# Side-chain variation in a minibinder against a ketosteroid isomerase-like protein

The target is a ketosteroid isomerase-like protein from Actinomycetes.

Target sequence: METPREVFARLSGGIGRGEWDTLGELYAPDAVVTMPFDPRRTRLRGRDEVARHFAAAAALPITLSPDNVRVHETADPEVIVAEYDYAGPDFRMANVQVLRIRDGLIVESRDYHDHAAIAAALRR

Starting binder sequence: DDADDAFIGSFFNVAAVFLFIYLERLVREDALGKSDATPAEKAHRRRMYRKVRRHLRRAYFPQ

A model of the two together, with the target as the first chain:
């Protein structure tokens, strides 16, 4: 059974390699993903919604490259905190993600994206 | 146009930002004559750029 660190490594590595069609398999059938700083308060409920989200990214003409990845274990052995950047041409965004992994699957993820960097990009 | 709007609406704002940056670069390169895109491709890129920008501005600068 993969550890929380190993599960996140597969997630981040898969995103960087564009493995969009298999990333949903890292999530539990009833997983919940939220983006607390997203103004629309988007959430994904269940593996199927997560898989459709990643499948949409396959249409992107760019690679989302996780970089500067740092994973912190917590007192709760199911919970890790991951810090990483998304990097692309002419843009870099810092992110924090809090994940609960159980039985080698992501059951909950809170994805904190850099709202200020997004707002700054839109003012240019 | 409706297909373009549905495509853009399918992205989380993070993915849409990266698409925006990418399109901004392409539109700039097209305008400078640095691409082999056809006129139809250039026009499509400009439309997508404007739509993605509007989508993101609505999300981050609501009226």

All complexes here are computed models, so every binding outcome is a prediction rather than a measurement.

## L56I+Y60Q

With L56I+Y60Q in helix 3, the design ranks worse than the starting binder, which remains the incumbent. Before mutation, binder Leu56 rests on target Leu122, and binder Tyr60 lies against target Pro39, His115, Ile118 and Leu122. The variant cannot be placed reliably. Losing the broad aromatic ring is a plausible cause, but the pair does not separate the two effects.

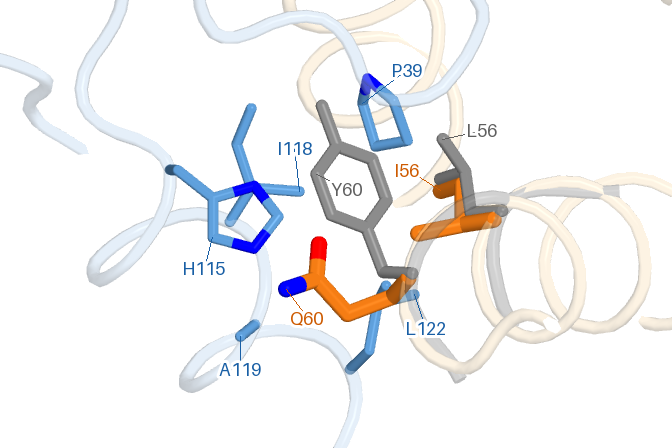
L56I+Y60Q laid onto the earlier pose near target Pro39, His115, Ile118 and Leu122, with old side chains gray, new ones orange and target residues blue. Each close-up shows one of several predicted models, with close polar atoms joined by dashes; the text counts only contacts that most of the models share.

## R53K

R53K, also in helix 3, leaves the ranking essentially unchanged and is not kept. The binder's arginine only grazes target Leu122, and lysine grazes target Leu122 and Arg124. Exchanging positive side chains at so peripheral a site appears to matter little.

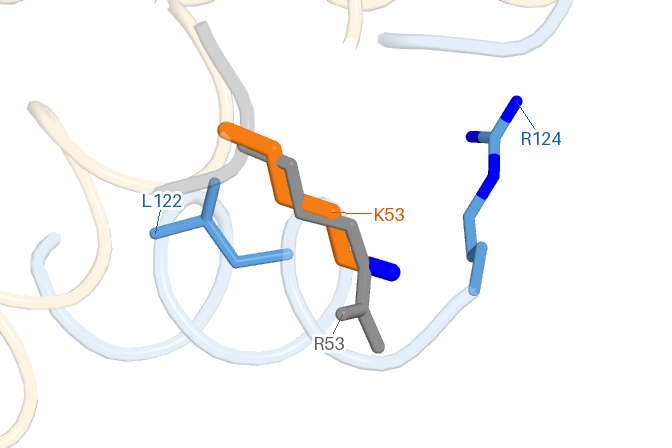
R53K beside target Leu122 and Arg124.

## Y22I+Y60L

Y22I+Y60L underperforms the incumbent in silico. It removes two binder rings: Tyr22 in helix 2, which covers target Pro61 and Ile62, and Tyr60 in helix 3. No dependable pose emerges, suggesting that a smaller aliphatic side chain cannot replace tyrosine at one or both sites.

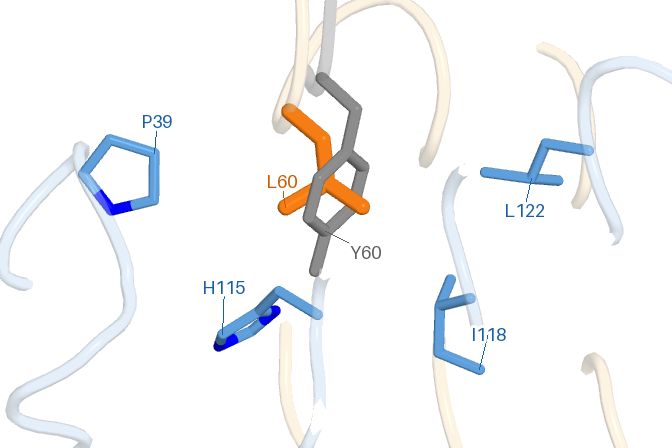
Y60L with target Pro39, His115, Ile118 and Leu122.

## I21V

The helix 2 mutation I21V is superior by the score, and this design becomes the incumbent. Binder Ile21 packs against target Phe91; valine keeps that contact and adds target Asp90. Being one carbon shorter but still β-branched, it may settle more easily where the target's loop meets its strand.

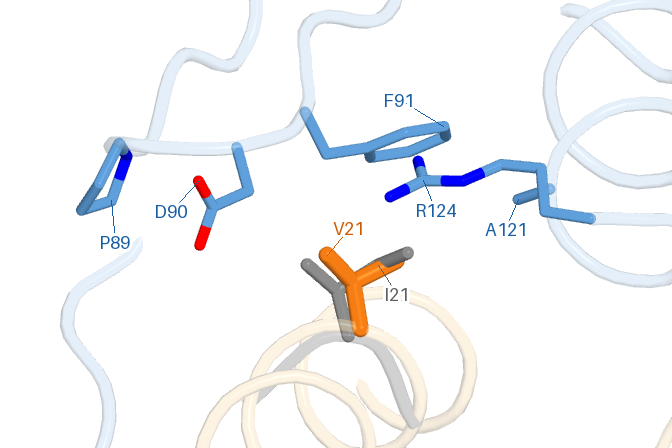
I21V near target Pro89, Asp90 and Phe91.

## V17I+F18D

V17I+F18D, in helix 2, ranks far worse. In the incumbent, binder Val17 touches target Phe91 and Ile118, while binder Phe18 sits among target Ile62, Leu64, Tyr86, Phe91 and Met93. The variant has no trustworthy pose. Burying a charged aspartate in this hydrophobic pocket is probably costly, although extra bulk at position 17 may contribute.

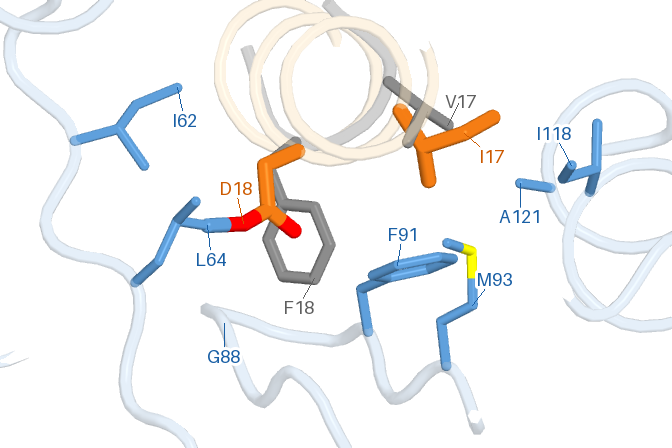
V17I+F18D among target Ile62, Leu64, Phe91, Met93 and Ile118.

## L56I

With L56I alone, the modelled interface improves, and the mutation is carried forward. Either side chain meets target Leu122, so the benefit may come from a subtle shift in seating. Binder Phe20 gains target Ala121, and binder Val21 and Glu24 pack against target Arg124, although binder Phe12 and Tyr60 lose some packing. The result points to Y60Q as the likely liability in the first design.

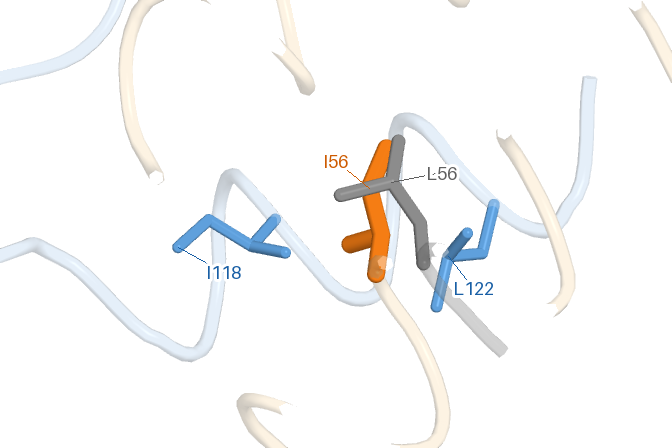
L56I beside target Ile118 and Leu122.

## V21R+A59G

The V21R+A59G design is far inferior by the score. In the incumbent, binder Val21 fits against target Asp90, Phe91 and Arg124, whereas binder Ala59 in helix 3 only skims the target loop from Asp38 to Arg40. The variant's placement is uncertain. Arginine may crowd the site or repel target Arg124, and glycine may destabilize helix 3.

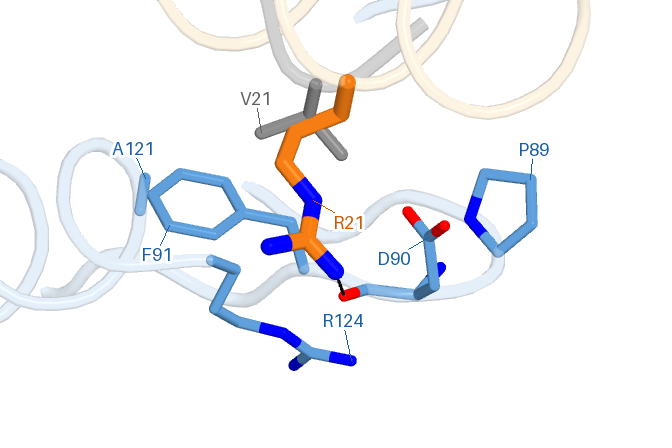
V21R near target Asp90, Phe91 and Arg124.

## F11L+E24R

F11L+E24R outperforms the incumbent in silico and replaces it. In the binder's first loop, Leu11 preserves phenylalanine's contacts with target Ala56 and Leu60. In helix 2, Arg24 gives up glutamate's salt bridge to target Arg124 but hydrogen-bonds to the backbone of target Ala121 and Arg124. Binder Arg57 also gains target Leu122. The backbone bonds may outweigh the lost charge pair, though neither mutation is tested alone.

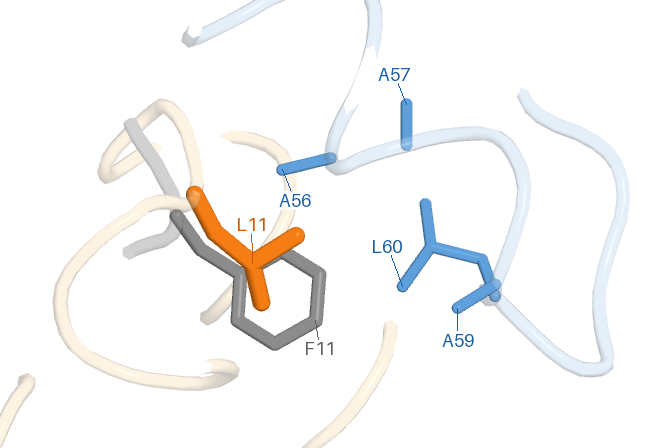
F11L near target Ala56, Ala57, Ala59 and Leu60.

## F12S+A59I

Under F12S+A59I, the modelled interface deteriorates. Binder Phe12, a loop residue, packs against target Leu44, His53 and Phe54; serine scarcely reaches His53, and neighbouring binder Leu11 loses its packing too. Binder Ile59 gains target Pro39 and Arg40, which apparently does not offset the loss of a hydrophobic anchor.

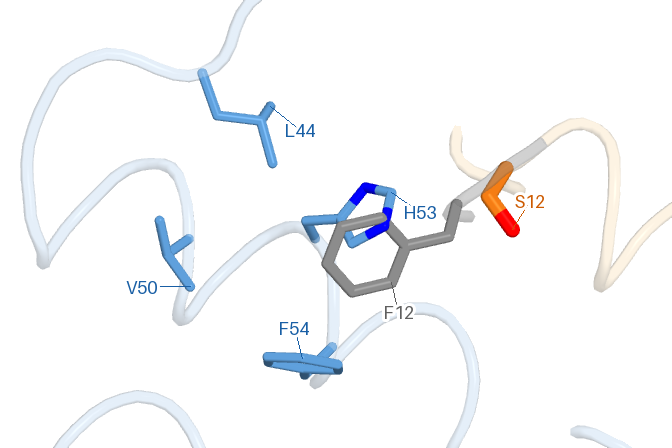
F12S with target Leu44, Val50, His53 and Phe54.

## I56L

The reversion I56L ranks worse, so isoleucine stays. Leucine still meets target Leu122, but binder Arg57 loses that residue, and binder Tyr60 loses its packing and hydrogen bond with target His113. In agreement with L56I, side-chain branching here seems to influence how helix 3 sits.

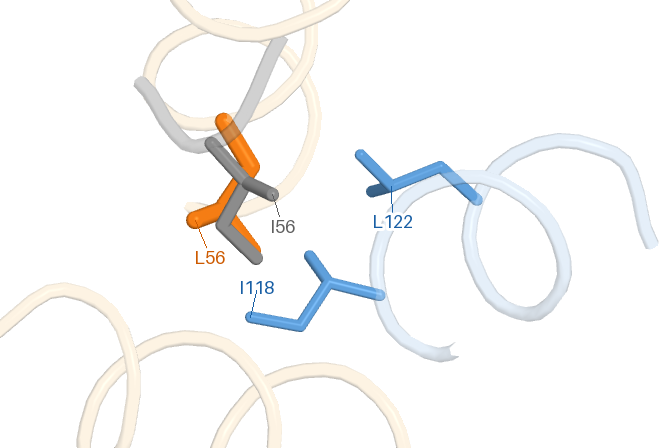
I56L beside target Ile118 and Leu122.

## A59I

On its own, A59I underperforms in silico. Binder Ala59 merely brushes target Pro39, and isoleucine does little more, brushing target Asp38 and Pro39. The contacts do not explain the decline.

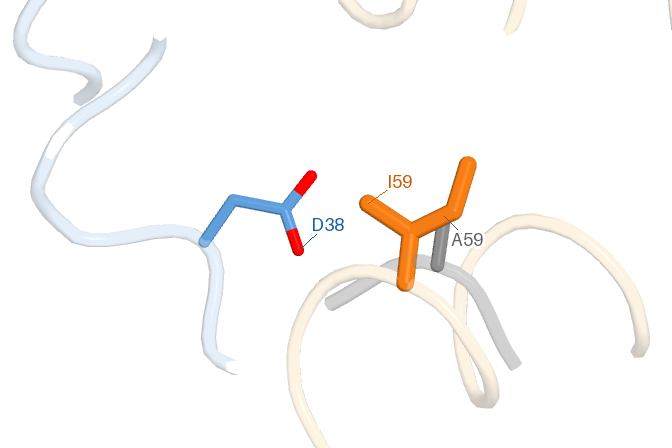
A59I beside target Asp38.

## R58E

R58E in helix 3 is inferior by the score. Glutamate might be expected to attract target Arg40, yet both old and new side chains make only glancing contact, and no salt bridge forms. Binder Pro62 loses its packing on target Arg40 while other contacts appear, leaving the cause unclear.

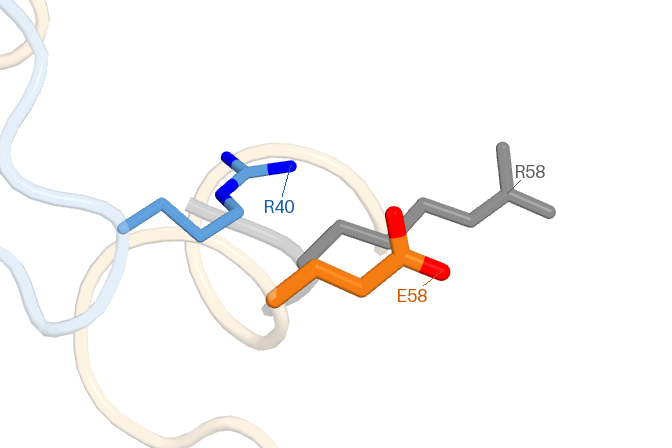
R58E beside target Arg40.

## F7M

With F7M in helix 1, the modelled interface deteriorates sharply. Binder Phe7 rests on target Ala59, whereas methionine hardly reaches target Ala56 or Ala59. Farther away, binder Tyr60 loses target His113 and binder Phe61 loses target His115. The rigid ring may help position the whole binder in a way that flexible methionine cannot.

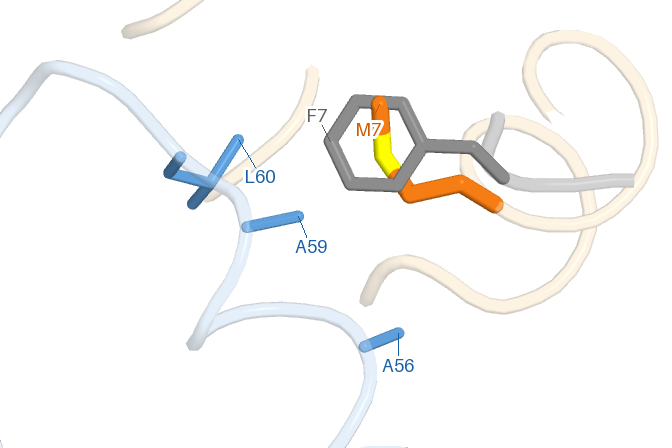
F7M near target Ala56, Ala59 and Leu60.

## V17G+A59I

V17G+A59I ranks better and becomes the incumbent. Binder Gly17 gives up valine's packing on target Phe91 and Ile118, keeping only faint contact with the latter. Binder Ile59 now packs against target Pro39 and Arg40, binder Asn13 hydrogen-bonds to target Asp38, and binder Leu11 and Phe12 reach target Ala57. Since A59I alone underperforms on the same background, V17G makes the difference in this pairing, perhaps by giving the binder room to resettle. Glycine without Ile59 is untested.

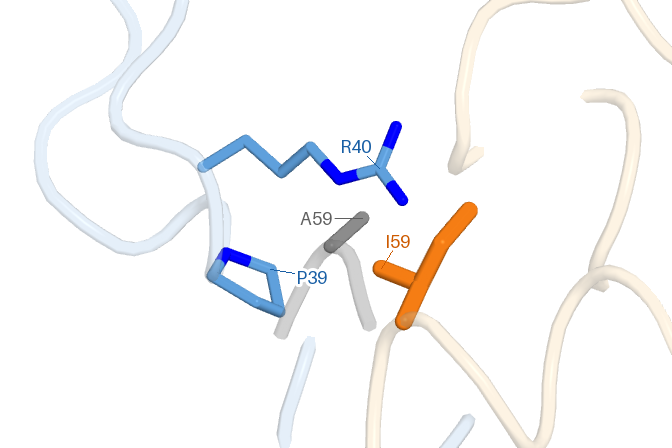
A59I with target Pro39 and Arg40.

## N13Y+Y60Q

N13Y+Y60Q underperforms in silico by a wide margin. Binder Tyr60 spans target Pro39, His115, Ile118, Ala119 and Leu122 and hydrogen-bonds to His115; glutamine retains only Ala119. In helix 2, binder Tyr13 reaches target Pro39, His115 and Ile118 but forfeits asparagine's hydrogen bond to target Asp38. A ring supplied from another position apparently cannot make up for these losses.

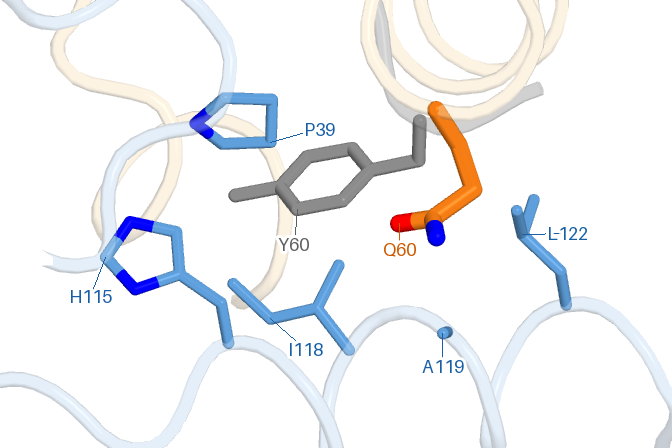
Y60Q among target Pro39, His115, Ile118, Ala119 and Leu122.

## N13K+R25F

The helix 2 pair N13K+R25F ranks far worse. The incumbent's Asn13 hydrogen-bonds to target Asp38, and its Arg25 forms a salt bridge with target Asp90. The variant adopts a different pose, with binder Lys13 just reaching target Glu73 and binder Phe25 against target Val96. One or both of the original polar contacts probably help set the orientation.

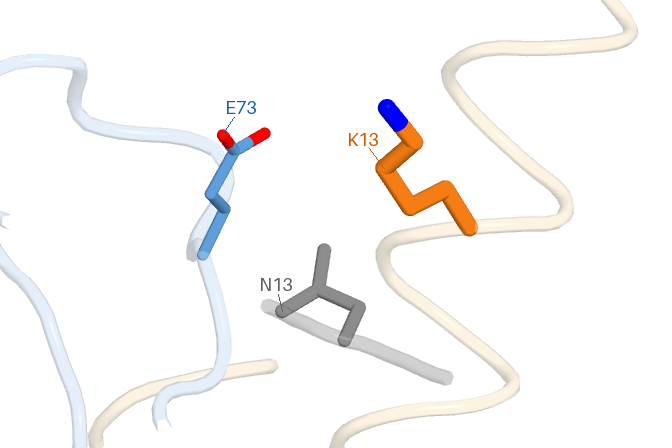
N13K near target Glu73, with the old binder laid onto the new pose.

## What the target asks of a binder

The best design carries F11L+V17G+I21V+E24R+L56I+A59I. It ranks far better than the start, and its interface is predicted with confidence.

Final binder sequence: DDADDAFIGSLFNVAAGFLFVYLRRLVREDALGKSDATPAEKAHRRRMYRKVRRHIRRIYFPQ

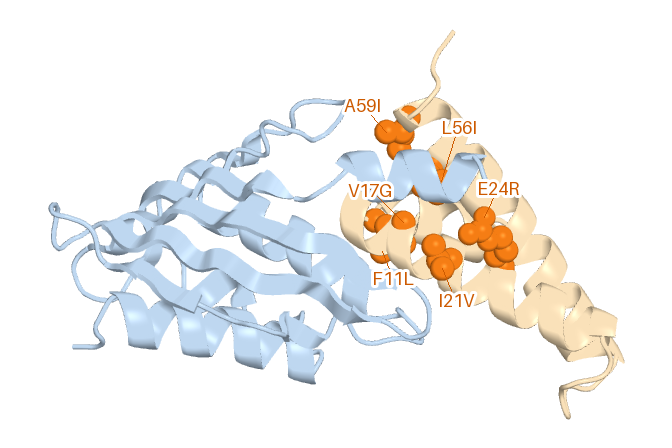
The final complex, with the target pale blue, the binder pale orange and side chains that differ from the start as orange spheres.

The predictions favor aromatic binder residues on the target's nonpolar patches: Phe7 on Ala59 and Leu60, Phe12 by Trp20 and His53, Phe18 among Leu64, Tyr86, Phe91 and Met93, and Tyr60 between Pro39 and the helix bearing His115. Of these, only Phe7 is tested singly. Polar binder residues appear to orient this packing, with Asn13 bonding to target Asp38, Arg25 to target Asp90, and Arg24 to the target's C-terminal backbone.

Between these anchors, the models prefer a close fit from the binder: valine at 21, isoleucine at 56, and isoleucine at 59 when paired with glycine at 17. They disfavor designs that strip the anchoring rings, put charge into the pocket around binder Phe18, or abandon the polar links to the target's aspartates.